Substitutions in a minibinder against a PilT domain protein

Target, a PilT protein domain protein from Actinomycetes: MSGYVLDDLALSAGLAGTGSEHHRRELSRLLRGAIDGGPALDVPALCLAEATAARPAIAGHLADIIAVAPAGAIDICGLTRTGYLGTLRSHNPHLDWPASHAAMLALATGLPVLTVDSDRYGGVPVNVLSL

Starting binder, 80 residues: DKFIRRVIKENPDLKDFLEKIVKEGEGMTEDEIIAEIRKFAFENTKGNPDLRKAVVKILGLLYANPKEEFLKILKDLIKS

A model of the two together, with the target as the first chain:
């Protein structure tokens, strides 16, 4: 199994100028890799909304990449099982809604969460990787 | 890199467009440059998947690099 759940902090650090040059290069490498058949990227819809609020161009950029990438290389994951989402956050009150969505997807898929804040998901049994 | 260079060489309209960006980009914001490149893609890449892919990869270079470095990279890519 190959892929990542890409959270709002990683998106913002790579695409909205909230991170370092390292974050910009690493996220661009992953997005370019998705075009060329590299690891799949699952983007929780609430994380995309959060990052796009910081830089509106982000949504268009992901749409452009999806249009040229292989099918399934990037998936914008919509809200399903909202009762489970709410329960997850109730048990983990430090999670905001974008983090709750990323955690839920990571639990469902077994994929690690790519983020810039490794401590964000403490208490949730998900694998976390730094961007 | 080889892919982008090949596509530029094969598509004079893209080369001309990128030369315009290199010439005018210092006076534009990053978001203005993004909008221009996206406009080029929407208007000029129908039926040409390699051209569209190359343009999207060029956009990726702008997100990866500060504007000034992007313009230097672009100038180098146009040289073939």

The site is mostly helical. It includes the target's nonpolar Leu15, Ile35, Ala57, Ile58, Ile65 and Val68, along with Gly60, His61, Asp64, Arg24, Arg32 and, in a loop, Arg55. The binder meets it chiefly through its third and fourth helices. All structures and binding effects here are computed, and only experiments could confirm them. Each mutant is compared with the working design, the best so far, beginning with the starting binder.

1. Evaluate alanine in place of Glu30, lysine in place of Arg52 and arginine in place of Lys53: better binder, worse binder, or equivalent? Glu30 forms salt bridges with the target's Arg24 and Arg55, while Arg52 rests on its Val68 and Lys53 on its Ile35. Result: A far worse binder is predicted. No reliable bound structure emerges. Alanine cannot keep the salt bridges, which may matter, but the three effects cannot be separated.

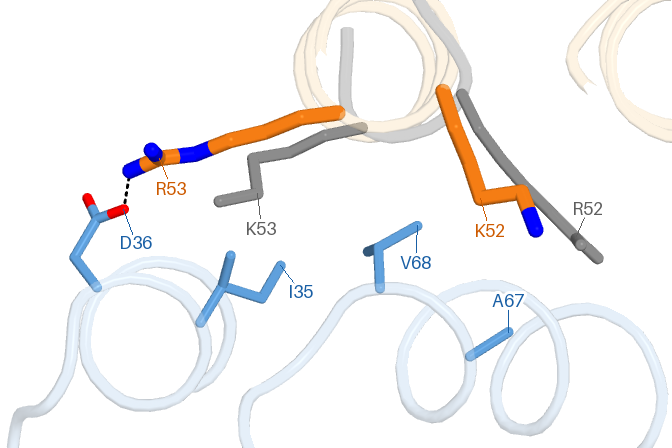
Binder Arg53 and Lys52 near target Ile35, Asp36 and Val68, with old side chains gray, new ones orange and target residues blue. Here and below, any dashes link polar atoms that lie close in one sampled model; the description keeps to bonds found in a majority of the models.

2. Suppose lysine stood in place of Arg38 and glutamate in place of Lys57. Would this binder become poorer? Arg38 lies against the target's Gly60 and pairs with its Asp64; Lys57 lies against its Ile35 and pairs with its Asp36. Result: Yes, much poorer by prediction, with no dependable placement on the target. Glutamate may repel Asp36, and lysine lacks arginine's broad, flat tip.

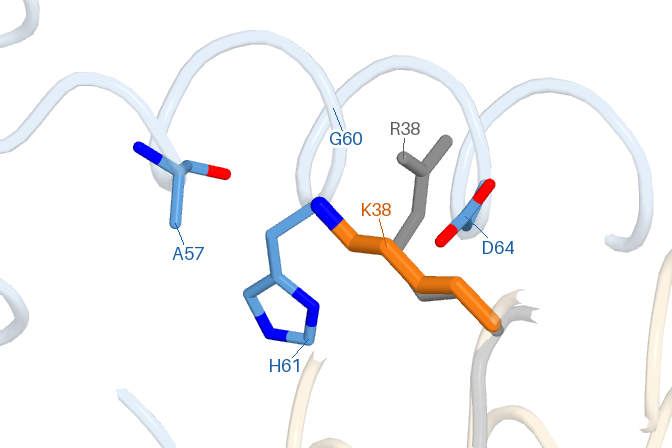
Lysine in place of binder Arg38, overlaid on the earlier pose, near target Gly60, His61 and Asp64.

3. Are phenylalanine in place of Lys53, arginine in place of Val56 and histidine in place of Gly60 likely to make the binder stickier? Lys53 touches the target's Ile35, Val56 nestles among its Asp64, Ile65 and Val68, and the binder's Gly60 grazes its Ser28 and His61. Result: No, likely far less sticky. The complex cannot be modelled with confidence. Larger side chains at 56 and 60 plausibly crowd a close fit.

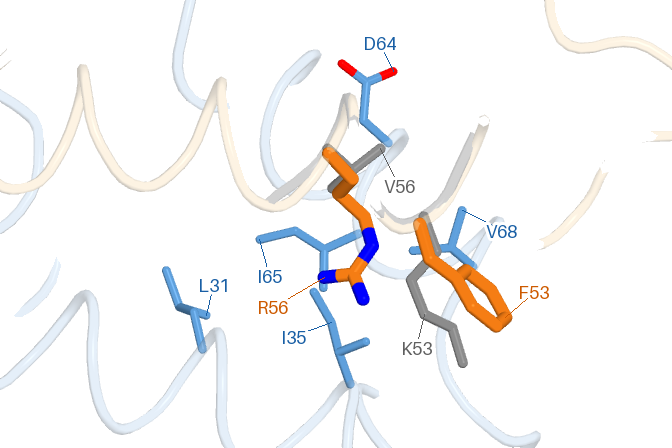
Binder Arg56 and Phe53, overlaid on the earlier pose, near target Ile35, Asp64, Ile65 and Val68.

4. If we put valine in place of Arg5, histidine in place of Phe42 and phenylalanine in place of Tyr63, do we lose affinity? Arg5 has no lasting target contact, and Phe42 brushes the target's Asp64. Tyr63 sits against its Leu15 and His61, with a backbone hydrogen bond to its Arg24. Result: No, predicted affinity rises, and this becomes the working design. His42 hydrogen-bonds to Asp64, Phe63 keeps tyrosine's contacts, and Val5 stays off the interface. The binder's Ile34 and Leu59 settle against target Ala57 and His61, respectively. The new bond may help, as may removing a hydroxyl from largely nonpolar surroundings.

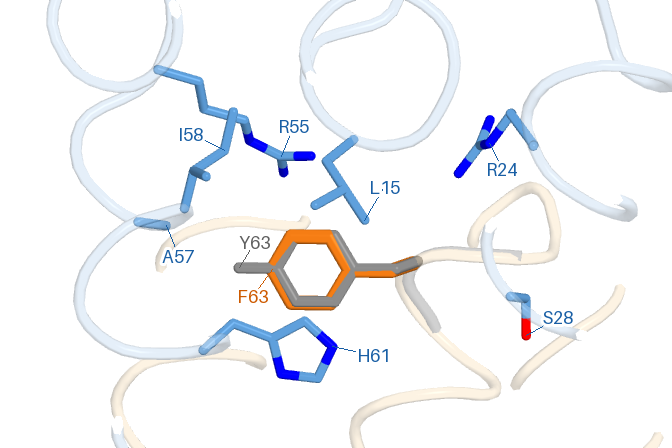
Phenylalanine in place of binder Tyr63, near target Leu15, Arg24, Arg55 and His61.

5. Evaluate isoleucine in place of Leu59 and proline in place of Ala64: better, worse, or equivalent? Leu59 leans on the target's His61, and Ala64 skims its Arg24, Arg25 and Ser28. Result: Far worse in the prediction. Pro64 presses on Arg24 and Ser28, but Ile59 hardly reaches His61. Backbone hydrogen bonds from binder residues 63 and 65 to Arg24 disappear, as does the bond from binder Arg38 to the backbone of target Gly60. Proline may distort the end of the fourth helix.

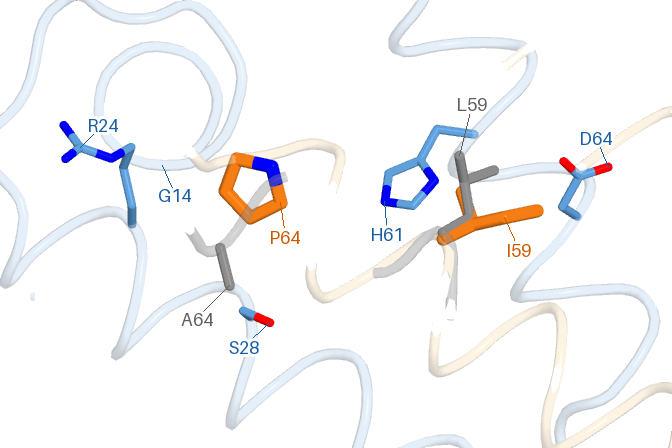
Binder Pro64 and Ile59 near target Arg24, Ser28 and His61.

6. Suppose tyrosine stood in place of Arg38 and alanine in place of Arg52. Would the binder become poorer? Arg38 contacts the target's Gly60, hydrogen-bonds to that residue's backbone and pairs with its Asp64; Arg52 covers its Val68. Result: Yes, it is predicted to be much poorer, and no trustworthy complex forms. Tyrosine cannot make the salt bridge and alanine offers little cover, so either could be responsible.

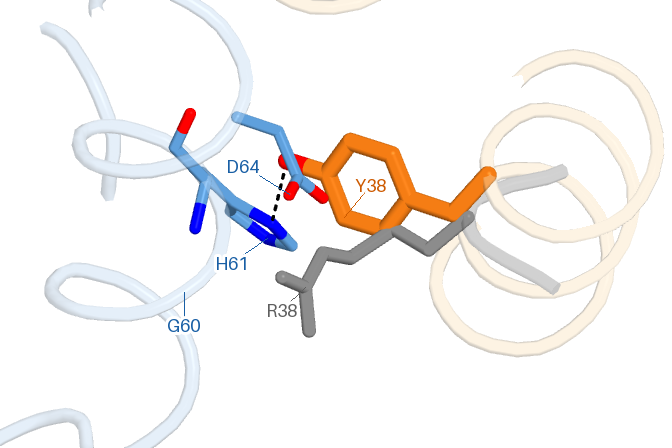
Tyrosine in place of binder Arg38, near target Gly60, His61 and Asp64.

7. Are leucine in place of Ala41 and isoleucine in place of Lys57 likely to make the binder stickier? Ala41 makes no consistent contact, while Lys57 touches the target's Ile35 and pairs with its Asp36. Result: Yes, likely stickier, and both substitutions enter the working design. Leu41 reaches target Asp64, and Ile57 lies along target Arg32. The binder's Asp1 also pairs with Arg32, and its Phe63 meets target Arg55. The added contacts seem to outweigh the lost salt bridge.

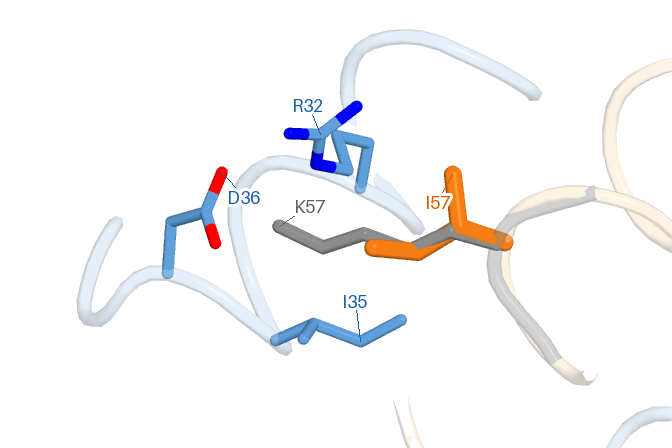
Isoleucine in place of binder Lys57, near target Arg32, Ile35 and Asp36.

8. If we put alanine in place of Phe63 and aspartate in place of Ala64, do we lose affinity? Phe63 fits among the target's Leu15, Arg55 and His61, and Ala64 lightly touches its Arg24 and Ser28. Result: Yes, predicted affinity falls sharply, leaving no credible binding arrangement. Removing the ring probably empties an important pocket, though the aspartate may contribute.

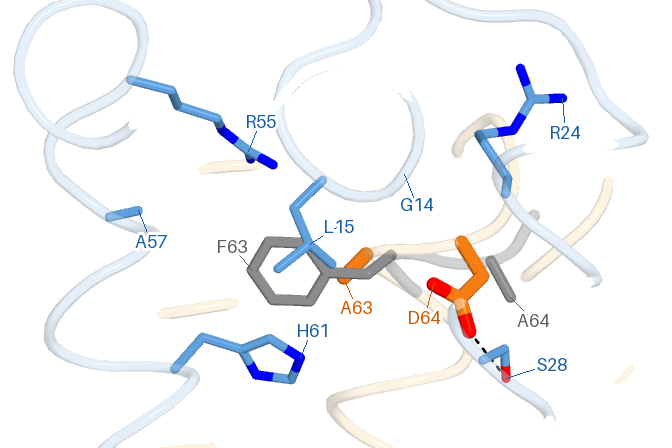
Binder Ala63 and Asp64 near target Leu15, Arg24, Arg55 and His61.

9. Evaluate phenylalanine in place of Glu30 and serine in place of Leu59: better, worse, or equivalent? Glu30 pairs with the target's Arg55, and Leu59 rests on its His61. Result: A better binder is predicted, and it becomes the working design. Phe30 lies against Arg55, and Ser59 hydrogen-bonds to His61. Binder Phe63 extends its contacts to target Ala57 and Ile58, and the backbone of binder Ala64 bonds to target Arg24. The binder's Asp31 loses its salt bridge to Arg55, and its Ile34 eases off Ala57. Aromatic rings often pair well with arginine, and the smaller serine may let Phe63 sit deeper.

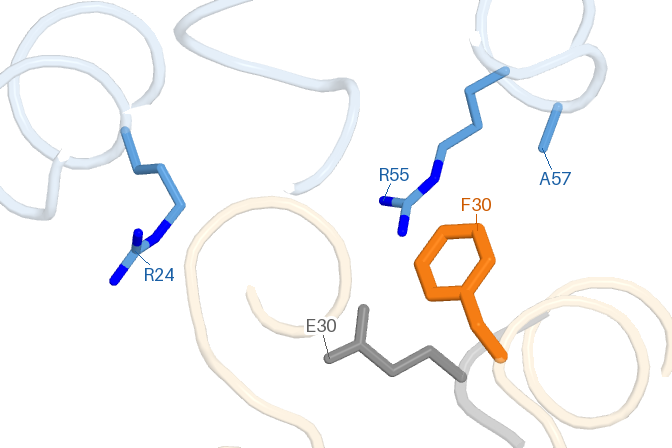
Phenylalanine in place of binder Glu30, near target Arg24, Arg55 and Ala57.

10. Suppose threonine stood in place of Phe30 and serine in place of Phe63. Would the binder become poorer? Both rings touch the target's Arg55, and Phe63 also meets its Leu15, Ala57, Ile58 and His61. Result: Yes, far poorer as modelled. Thr30 loses touch with the target, Ser63 only skims the pocket, and binder Ser59 loses its bond to His61. Binder Asp31 pairs with Arg55 again, but this apparently cannot replace two rings.

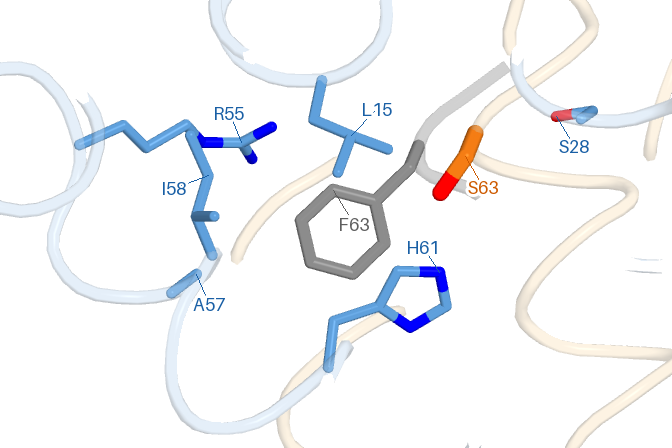
Serine in place of binder Phe63, near target Leu15, Arg55, Ile58 and His61.

11. Are glutamine in place of Leu41, asparagine in place of Lys53 and serine in place of Pro66 likely to make the binder stickier? These residues respectively contact the target's Asp64, contact its Ile35 and graze its Arg24. Result: No, likely much less sticky. Gln41 still meets Asp64, but Asn53 leaves Ile35 and only brushes target Val68, while Ser66 has no stable contact. The binder's Asp1, Ser59 and Phe63 lose their links to target Arg32, His61 and Arg55, respectively. Asparagine may be too short, though the scattered losses suggest a wider shift.

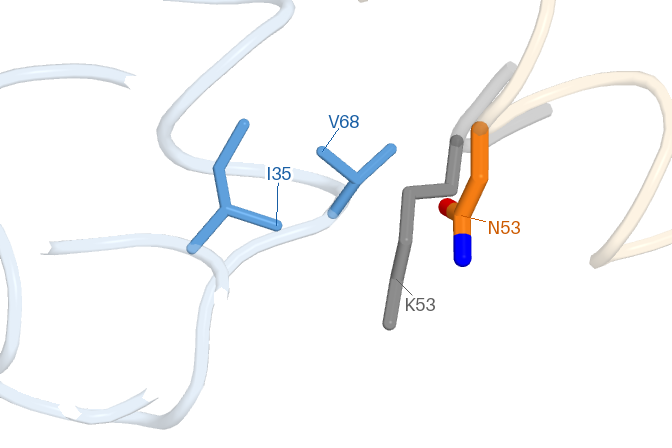
Asparagine in place of binder Lys53, near target Ile35 and Val68.

12. If we put aspartate in place of Phe30 and methionine in place of Ile34, do we lose affinity? Phe30 covers the target's Arg55, and Ile34 just reaches its Ala57. Result: Yes, computed affinity falls. Asp30 scarcely touches Arg55, although binder Asp31 pairs with it, and Met34 finds no lasting partner. Binder Phe63 loses target Ile58, and binder Ala64 loses its bond to target Arg24. A short acid seems a poor replacement for the ring.

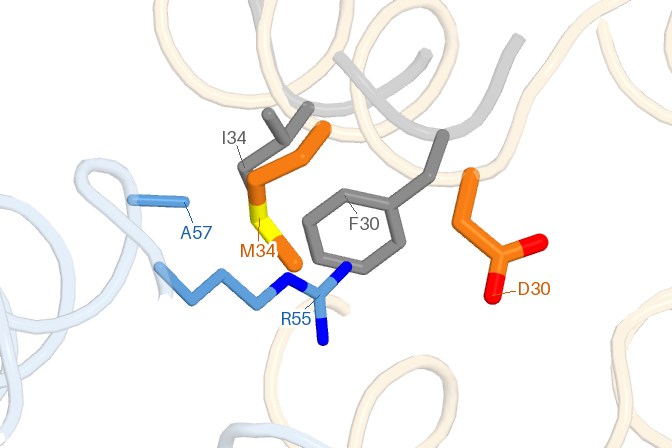
Binder Asp30 and Met34 near target Arg55 and Ala57.

13. Evaluate valine in place of Leu41 and arginine in place of Lys53: better, worse, or equivalent? Leu41 sits against the target's Asp64, and Lys53 against its Ile35. Result: About equivalent by prediction, so the working design stays. Val41 nearly loses Asp64, while Arg53 spans Ile35 and target Val68, and binder Arg38 bonds to the backbone of target Gly60. Gains and losses may cancel. Arginine's tolerance here suggests that the first mutant suffered more from its other substitutions.

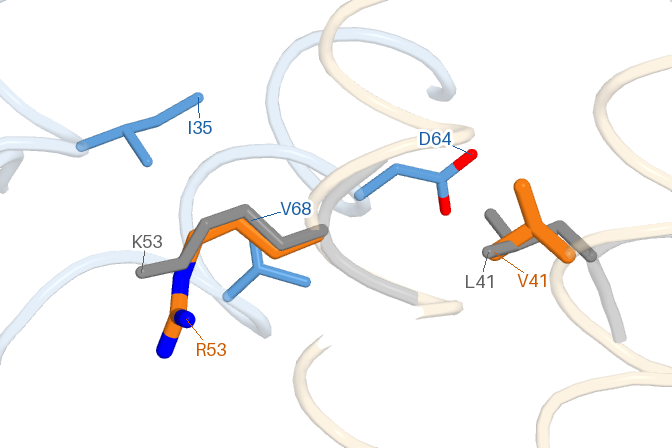
Binder Arg53 and Val41 near target Ile35, Asp64 and Val68.

14. Suppose leucine stood in place of Lys53 and aspartate in place of Asn65. Would the binder become poorer? Lys53 contacts the target's Ile35, and Asn65 brushes its Arg24. Result: Yes, a poorer binder is expected. Leu53 trades Ile35 for target Val68, and Asp65 forms no steady pair with Arg24. Binder Ile34 regains target Ala57, but binder Phe63 slips off target Arg55 and Ile58. Position 53 may need a longer side chain to reach Ile35.

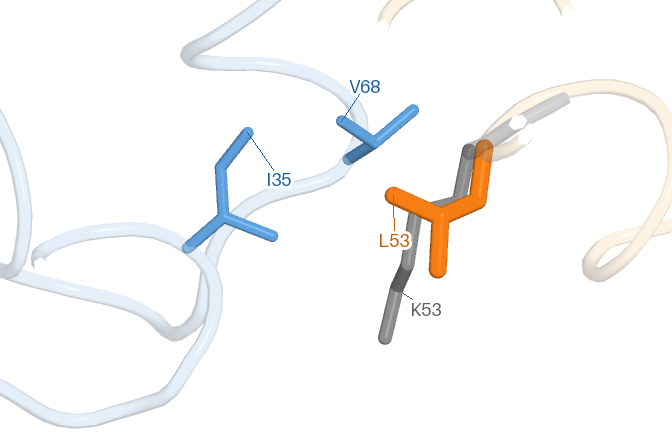
Leucine in place of binder Lys53, near target Ile35 and Val68.

15. Are leucine in place of Ile34 and alanine in place of Ser59 likely to make the binder stickier? Ile34 grazes the target's Ala57, and Ser59 hydrogen-bonds to its His61. Result: No, likely about unchanged, and neither is adopted. Leu34 and Ala59 touch the same partners lightly, and binder Phe63 loses target Arg55 and Ile58. The contacts do not explain why this costs so little, but small size at 59 may matter more than the hydrogen bond.

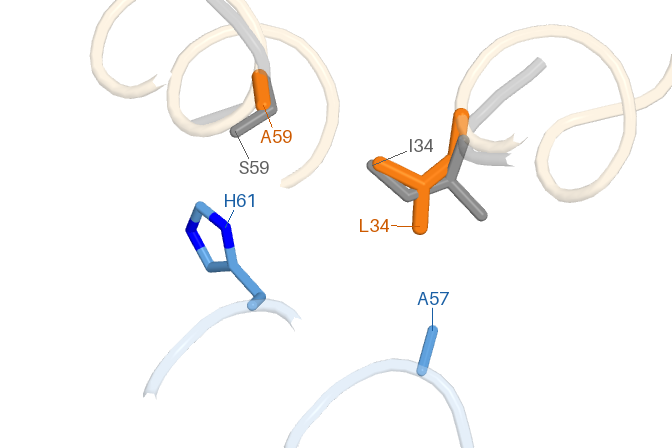
Binder Ala59 and Leu34 near target Ala57 and His61.

16. If we put tryptophan in place of Phe30, tyrosine in place of Ile57 and glutamine in place of Phe63, do we lose affinity? Phe30 rests on the target's Arg55 and Ile57 on its Arg32, while Phe63 fills the pocket between its Leu15, Arg55, Ala57, Ile58 and His61. Result: Yes, predicted affinity drops steeply. Trp30 keeps Arg55, and Tyr57 keeps Arg32 while adding target Ile35 and a hydrogen bond to target Asp36. New salt bridges form too, but Gln63 retains only Leu15 and His61, and binder Arg52 leaves target Val68. A polar side chain in the pocket is the likeliest cause.

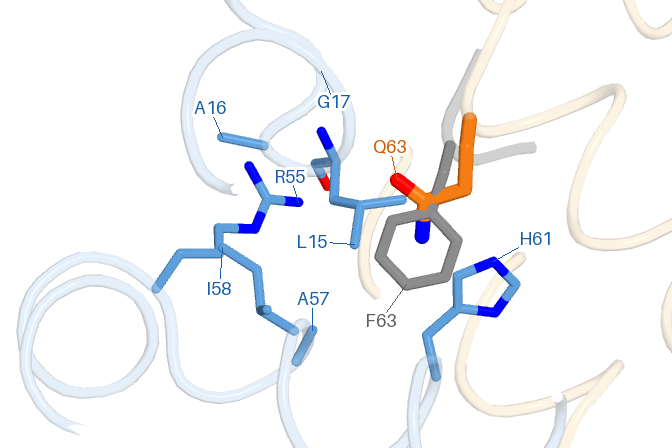
Glutamine in place of binder Phe63, near target Leu15, Arg55, Ile58 and His61.

17. Evaluate tyrosine in place of His42, asparagine in place of Ser59 and leucine in place of Phe63: better, worse, or equivalent? His42 now only brushes the target's Asp64, Ser59 bonds to its His61, and Phe63 occupies the pocket beside its Leu15. Result: A worse binder is predicted. Tyr42 hydrogen-bonds to Asp64, and Asn59 to His61. Leu63 touches His61 and target Arg55, with a backbone bond to the latter, but misses target Leu15, Ala57 and Ile58. Leucine probably underfills the space.

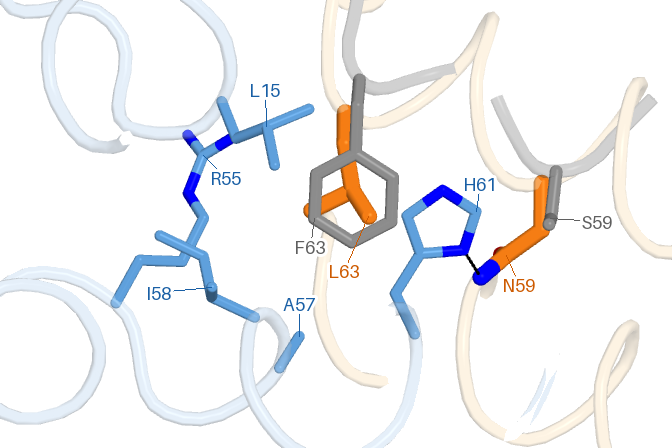
Binder Leu63 and Asn59 near target Leu15, Arg55, Ile58 and His61.

The best design overall is mutant 9, which has a confidently modelled interface and is predicted to bind far better than the starting binder. It carries Val5, Phe30, Leu41, His42, Ile57, Ser59 and Phe63.

Final sequence: DKFIVRVIKENPDLKDFLEKIVKEGEGMTFDEIIAEIRKFLHENTKGNPDLRKAVVIISGLLFANPKEEFLKILKDLIKS

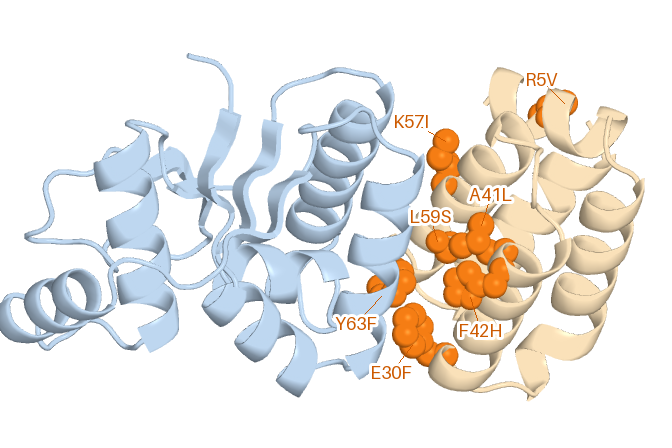
The final complex, target pale blue and binder pale orange, with side chains that differ from the start as orange spheres.

What does this target want from a binder? Every mutant combines substitutions, so preferences at single positions are inferences. The predictions most clearly favor phenylalanine at binder position 63, among target Leu15, Arg55, Ala57, Ile58 and His61. They also favor a ring at 30 against target Arg55, arginine at 38 beside target Gly60 and Asp64, and compact valine at 56 against target Asp64, Ile65 and Val68. Around these, they favor Leu41 on target Asp64, Arg52 on target Val68, lysine or arginine at 53 reaching target Ile35, Ile57 on target Arg32, and serine or alanine at 59 beside target His61.

The predictions argue against small or polar side chains at binder position 63, short ones at 30 and 53, added bulk at 56 and 60, and glutamate at 57. They also disfavor proline or aspartate at 64, where alanine's backbone bonds to target Arg24. Extra salt bridges and hydrogen bonds elsewhere do not appear to make up for a poorly filled pocket at binder position 63.